User: My target is a YlxP-like protein from unclassified Acidobacteriota, possibly a single domain of it, and my design is an 88-residue minibinder.

Target sequence: MFVAIVCCELHLPHAGSLKSKRRVVRSLLDRLHERARVSVAETAFHDLHQRAEIGIAAVAAQAGGLERLCDELRRLVEAEPEAVVTRWDAQLLEEAP

Starting binder: MKEKKIALIDILIYIVDTQAKYEKDEEIGKQAFEVNVKLLRVLLNLVDSPELREKYEKIKNSPPGMSEEKAKEIVSLLEGIREAIRKQ

Computed backbone of the complex, before any changes:
């Protein structure tokens, strides 16, 4: 079994309040959750209205499946018009026999 | 690779803590718990500890969801795994 953990940093140039930022981030978390079986949360910058960090954790039986999933999730986040991905750091771990 | 394993655990601790504090959707919480349990199993297999395995089984068999109490249990197990890896 393989594990992936992603740290995704976002810039929200048009968010004028924490309420508007939280609406955008919530929408992203919901779409990530619906697209795949993942564990997700906003992990940093909770008090900043133009910046967010999203943490994503996933498992798969095969490394190729997990890499494809990470690519799909990145495209999903990049498709959000209210946010710009400023950092995408994905770490993969193989389970040793 | 020890540093990479520890870094992954630290990020997962942040995810779990944040879920307990901020995730209010019950179905998202149940899915997060399901995924977190699978992640714990993978990480637990990196170490040889009957004590940590017992904690894992208790969490695995508990009701699904990401309450603050559940998150504390998961974080405690993750911290134990992290320390066991450091001793390798």
């Amino acid at each position: 079994m393989f594990v992936a953990i992603v740290c995704c940093e976002l810039h929200l140039p048009h968010a004028g309040s924490l309420k508007s930022k939280r609406r955008v981030v919530r929408s992203l978390l919901d779409r990530l959750h619906e697209r795949a079986r993942v564990s997700v949360a906003e992990t940093a910058f909770h008090d900043l209205h133009q910046r967010a960090e999203i943490g994503i954790a996933a498992v798969a039986a095969q490394a190729g499946g997990l890499e494809r999933l990470c690519d799909e999730l990145r495209r999903l986040v990049e498709a959000e018009p209210e946010a710009v991905v400023t950092r995408w750091d994905a770490q993969l771990l193989e389970e040793a026999p | 690779m020890k540093e990479k394993k520890i870094a992954l655990i630290d990020i997962l601790i942040y995810i779990v803590d944040t879920q307990a504090k901020y995730e209010k959707d019950e179905e998202i919480g149940k899915q997060a718990f399901e995924v977190n349990v699978k992640l714990l199993r993978v990480l637990l297999n990196l170490v040889d500890s009957p004590e940590l395995r017992e904690k894992y089984e208790k969490i695995k068999n508990s009701p699904p969801g990401m309450s603050e109490e559940k998150a504390k249990e998961i974080v405690s197990l993750l911290e134990g795994i992290r320390e066991a890896i450091r001793k390798q």

Where do they meet?

Reply: The site is a face of the target's β-sheet, including V3, I5, S39 and V59, bordered by a helix carrying H33 and a tail carrying E95. The binder lays its first two helices across it. All structures and outcomes here are computed predictions, untested by experiment.

User: With the start as the reference, what do I28P and Q31T do together?

Reply: The variant ranks worse. In binder helix 2, Q31 hydrogen-bonds to target H33, R37 and the A36 backbone, whereas threonine only rests against H33. Proline at 28 almost loses isoleucine's contact with that histidine. Either swap could be responsible.

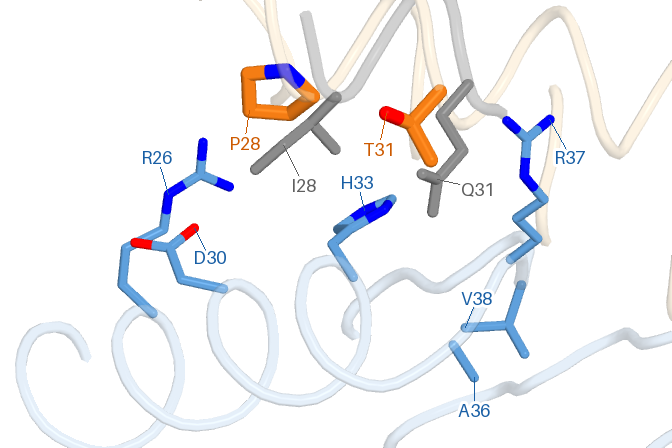
I28P and Q31T, with old side chains gray, new ones orange, and target residues including H33, A36 and R37 blue. Each close-up shows one of several predicted models, with close polar atoms joined by dashes; the text goes by what most predictions agree on, which may be fewer bonds.

User: What about Q31L alone?

Reply: It is a poorer predicted binder. Leucine still lies against target H33 and R37, but its side chain cannot hydrogen-bond. That suggests glutamine's amide matters at this polar edge.

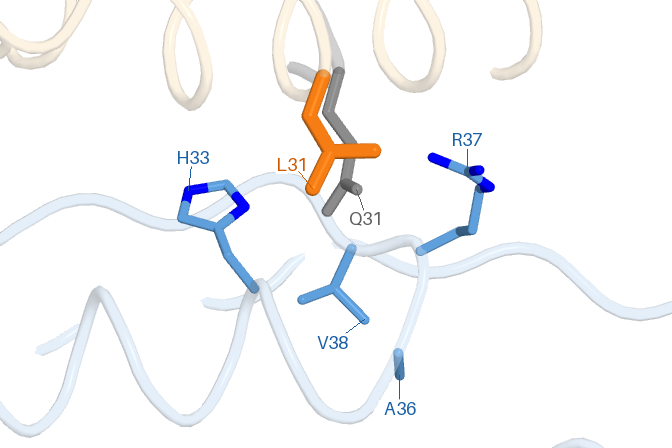
Q31L beside target H33, A36, R37 and V38.

User: And V35M?

Reply: It is predicted to be severely damaging. Binder V35, in helix 2, nestles against target R37, V38 and S39. With methionine, the binder cannot be placed reliably, perhaps because the longer chain has no room.

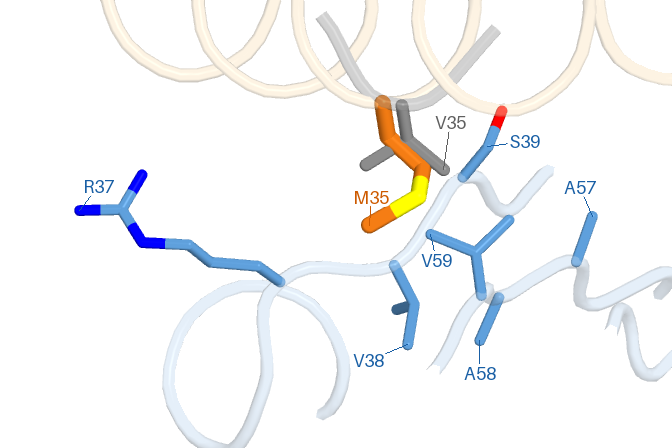
V35M with target R37, V38, S39 and A57.

User: How does L39V fare?

Reply: It ranks far better and becomes the reference. Leucine in helix 2 touches target V3 and V59, while valine keeps only V3. Elsewhere, binder T18 gains a hydrogen bond to the target's E42 backbone, and binder A32 and V35 reach target S39 and A57, respectively. The shorter side chain may let both helices settle onto the sheet.

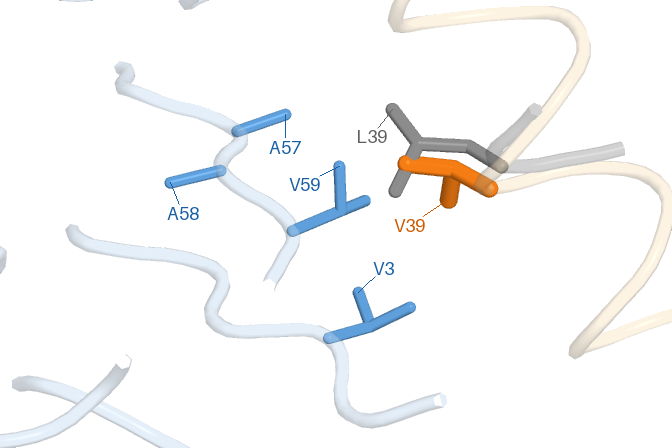
L39V near target V3, A57 and V59.

User: What does L8A do?

Reply: The modelled interaction gets stronger, so this swap joins L39V in the reference. Leucine in helix 1 contacts target I5 and L93; alanine contacts I5 and Q91. Binder K4 also reaches target Q91, though binder A32 slips off target S39. A small reseating of the helix may account for the gain.

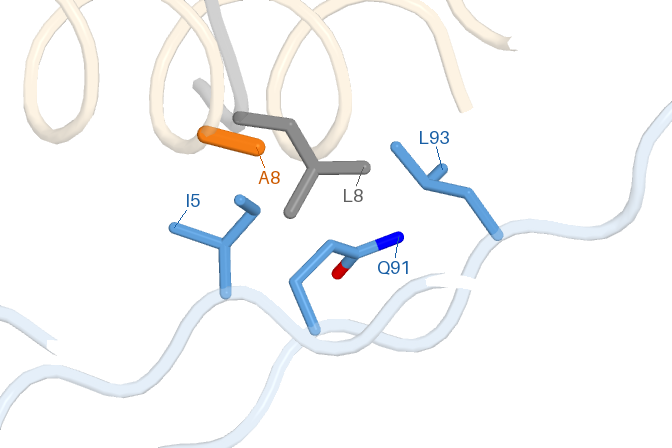
L8A with target I5, Q91 and L93.

User: And Q19K?

Reply: It ranks worse. Binder Q19, in helix 1, hydrogen-bonds to target S39 and the V40 backbone. Lysine keeps the backbone bond but trades S39 for target H33. An amide, able both to donate and to accept, probably suits this spot better than a charged donor.

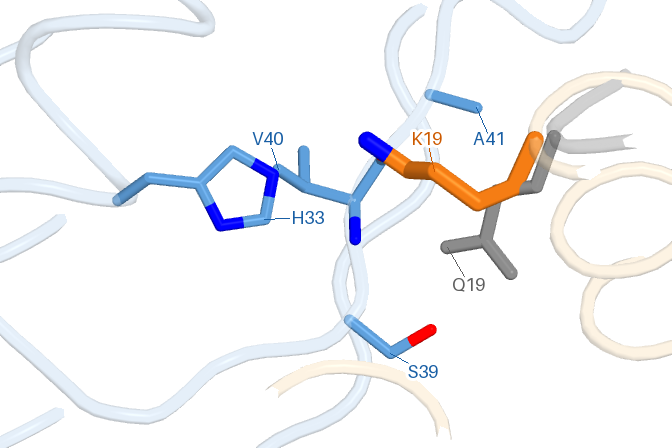
Q19K among target H33, S39, V40 and A41.

User: What happens with K4Y plus V42H?

Reply: The modelled interaction gets much weaker. Tyrosine in helix 1 meets target L93 where lysine meets Q91. In helix 2, V42 sits among target M1, V3, L93 and E95; histidine loses M1 and bonds to the E94 backbone. Binder R41 and N45 also lose their polar links to target E95. Histidine may fit this largely nonpolar patch poorly, but neither swap is isolated.

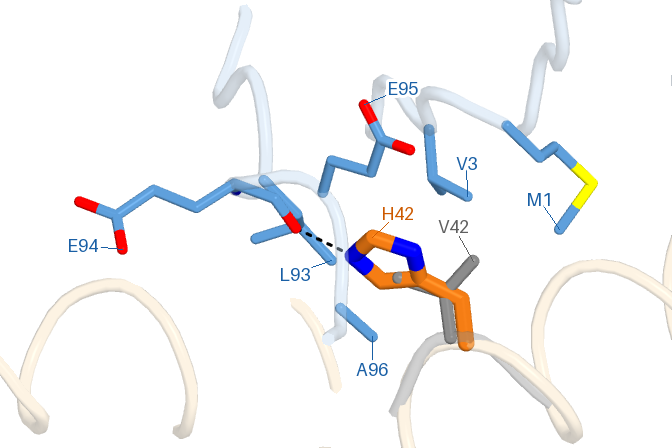
V42H with target M1, V3, L93, E94 and E95.

User: How about K5Q with V35I?

Reply: The pair is predicted to be tolerated, ranking about level, and the reference stays. Either residue at binder position 5 only grazes target L93. Isoleucine keeps valine's contacts and adds target V59. Its valine-like branching may explain why it fits where methionine apparently does not.

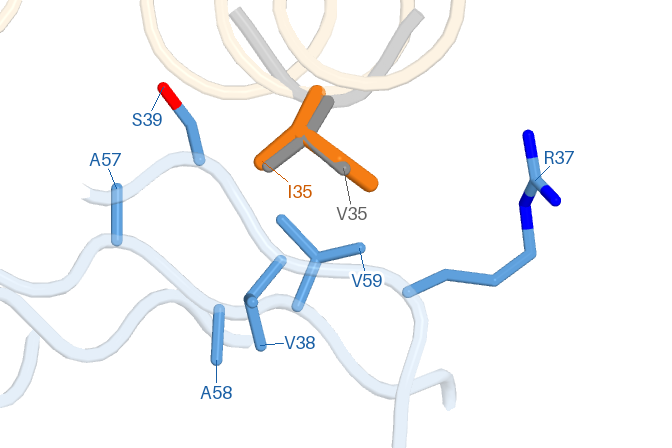
V35I against target R37, V38, S39, A57 and V59.

User: And Q19R?

Reply: This variant is a far poorer predicted binder. Like lysine, arginine keeps the target's V40 backbone and exchanges S39 for H33. Binder T18 and Q31 also lose their bonds to the backbone of target E42 and A36, respectively, so the bulkier group seems to disturb both helices.

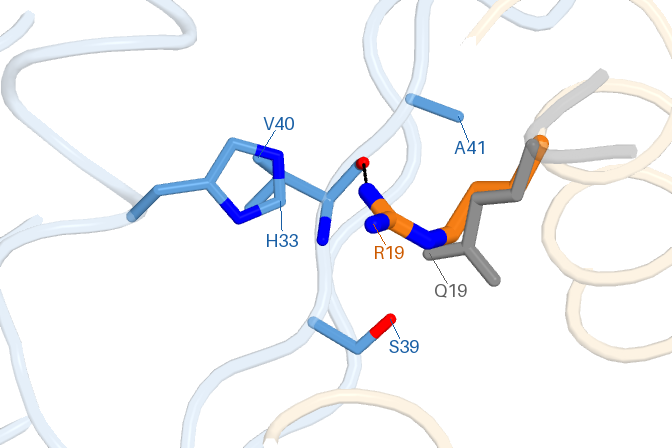
Q19R beside target H33, S39, V40 and A41.

User: What do I15V and A32L do?

Reply: Together they rank worse. In helix 1, I15 covers target G55 and I56; valine loses I56 and picks up V40, A41 and T43. Leucine at 32 presses against target H33 and S39, where alanine makes little contact, and neighbouring binder Q31 loses its bonds to the target backbone. Either rearrangement could carry the cost.

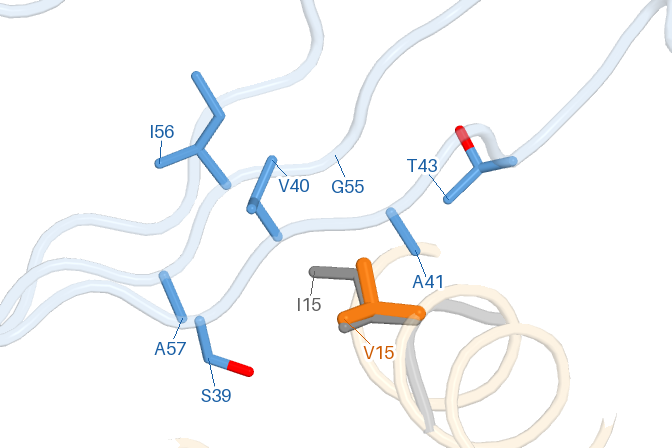
I15V with target V40, A41, T43, G55 and I56.

User: What about V42I?

Reply: The modelled interaction gets weaker. Isoleucine touches the same target residues as valine, but binder N45 loses its hydrogen bond to target E95, as in the histidine variant. Extra bulk here may displace the target's tail.

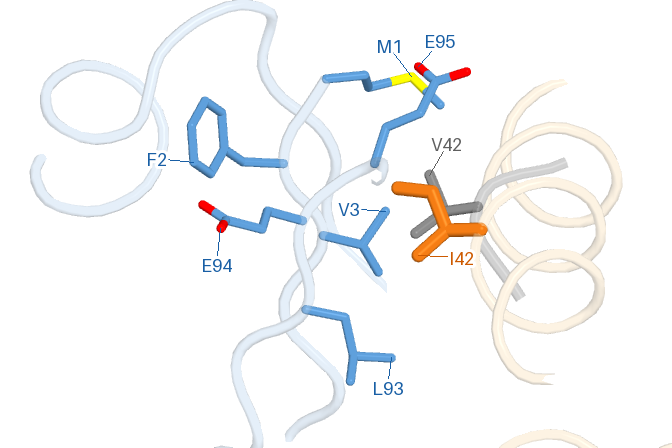
V42I amid target M1, V3, L93 and E95.

User: And I15D?

Reply: It ranks far worse. Isoleucine's contact with target G55 and I56 gives way to a complex with no dependable arrangement. Burying a negative charge against the sheet is the likely problem.

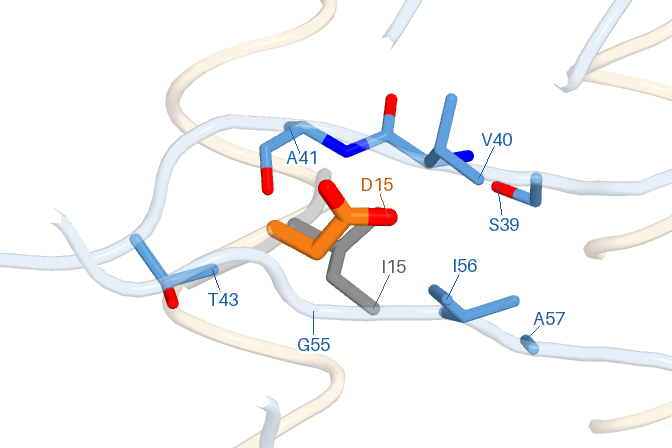
I15D, laid onto the earlier design's pose, near target V40, G55 and I56.

User: How do A8L and A32T fare?

Reply: They are predicted to be damaging. Leucine keeps alanine's target partners, I5 and Q91, and threonine makes fuller contact with target S39. However, binder I15 leaves target I56, and binder T18 and Q31 lose bonds to the target backbone. The added bulk may shift the helices, though neither swap can be singled out.

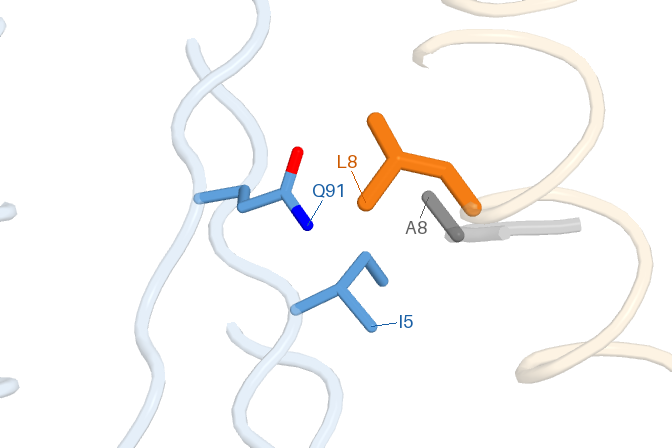
A8L beside target I5 and Q91.

User: What does R41K do?

Reply: It ranks about the same, so the reference stands. Binder R41, in helix 2, forms a salt bridge with target E95, which lysine hardly reaches. That bridge appears to contribute little.

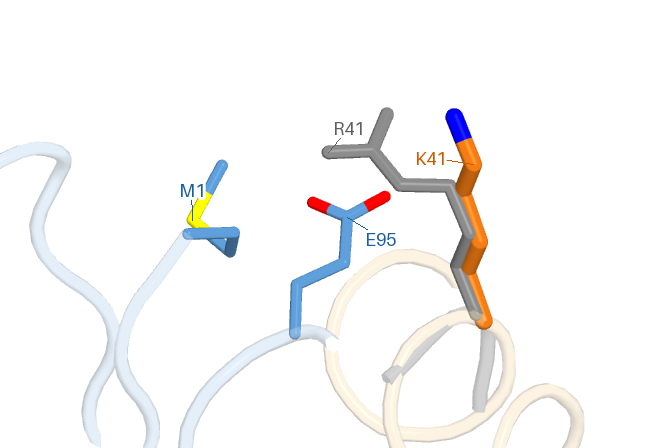
R41K near target M1 and E95.

User: And K4N with R41E?

Reply: The modelled interaction is essentially unchanged, and neither swap is kept. Asparagine preserves lysine's contact with target Q91. Glutamate gives up the bridge to target E95 and finds no lasting partner, again suggesting that the bridge is dispensable.

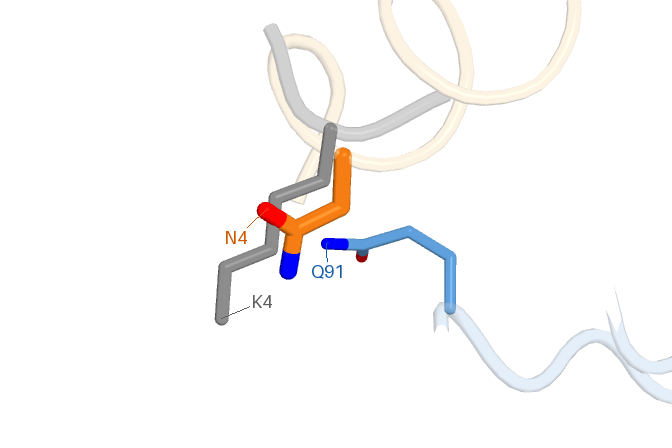
K4N next to target Q91.

User: What about Y14N with N45S?

Reply: This pair is predicted to be advantageous and enters the reference. In helix 1, asparagine touches target T43 just as tyrosine does. In helix 2, serine replaces the hydrogen bond to target E95 with one to the A96 backbone and rests against that residue, while binder R41 gains target M1. The new hold on the tail may help, but the swaps' contributions cannot be separated.

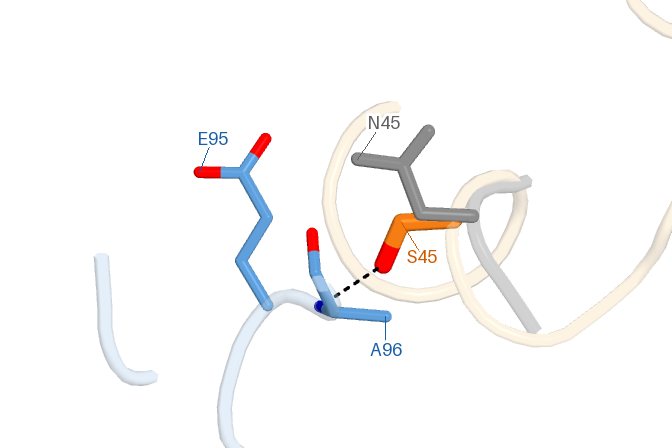
N45S with target E95 and A96.

User: How does A8F fare?

Reply: It is about as good a predicted binder, and alanine stays. Phenylalanine extends beyond target I5 and Q91 to V3, A4 and L93, while binder K4 loses target Q91. Since alanine outranks leucine yet matches this large ring, neither size nor contacts alone explain the position.

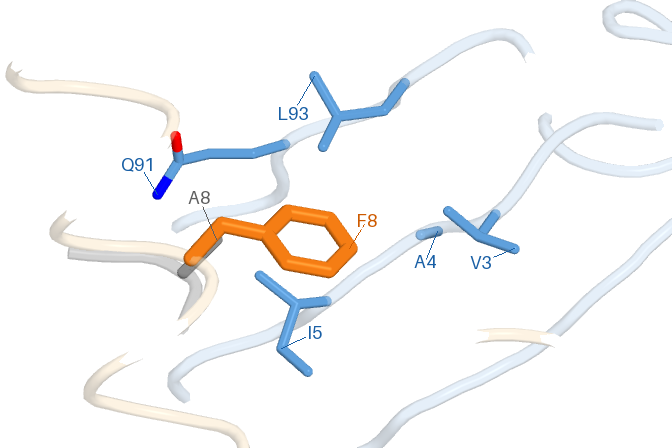
A8F over target V3, A4, I5, Q91 and L93.

User: And L12K?

Reply: It is predicted to be tolerated, with no gain to change the reference. Leucine in helix 1 only brushes target I5 and A57, while lysine lies against them, presumably using its hydrocarbon stem. Binder E34 loses its salt bridge to target R37, and binder N36 its hydrogen bond to target S39, so gains and losses may cancel.

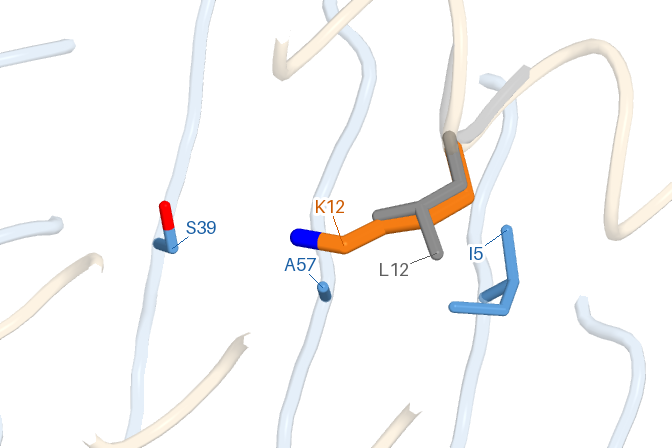
L12K near target I5, S39 and A57.

User: Which design ranks best overall?

Reply: The variant carrying L8A, Y14N, L39V and N45S. It ranks far better than the start, and its interface is predicted with confidence.

Its sequence: MKEKKIAAIDILINIVDTQAKYEKDEEIGKQAFEVNVKVLRVLLSLVDSPELREKYEKIKNSPPGMSEEKAKEIVSLLEGIREAIRKQ

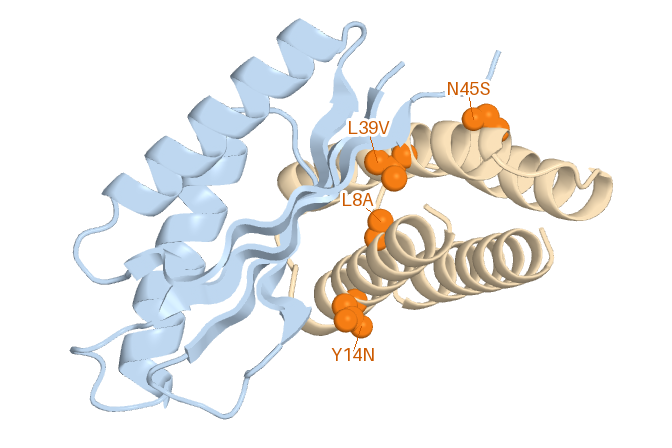
The whole final complex, with the target pale blue, the binder pale orange, and side chains that differ from the start as orange spheres.

User: So what does this target want from a binder?

Reply: The predictions favor compact nonpolar side chains against the sheet: isoleucine at binder position 15, valine or isoleucine at 35, and valine at 39 and 42. Shortening leucine to valine at 39 brings the largest gain. At binder position 8, alanine is preferred to leucine, and phenylalanine is accepted.

Beside that core, they favor glutamine at binder positions 19 and 31, the former hydrogen-bonding to target S39 and V40, the latter to target H33 and A36. Asparagine at binder position 14 and serine at 45 are favored as a pair, while binder positions 4, 5, 12 and 41 accept at least some polar swaps.

They argue against aspartate at binder position 15, positive charge at 19, loss of the amide at 31, methionine at 35 and added bulk at 42. Extra contacts alone do not make a better predicted binder; a side chain apparently also has to leave both helices well seated.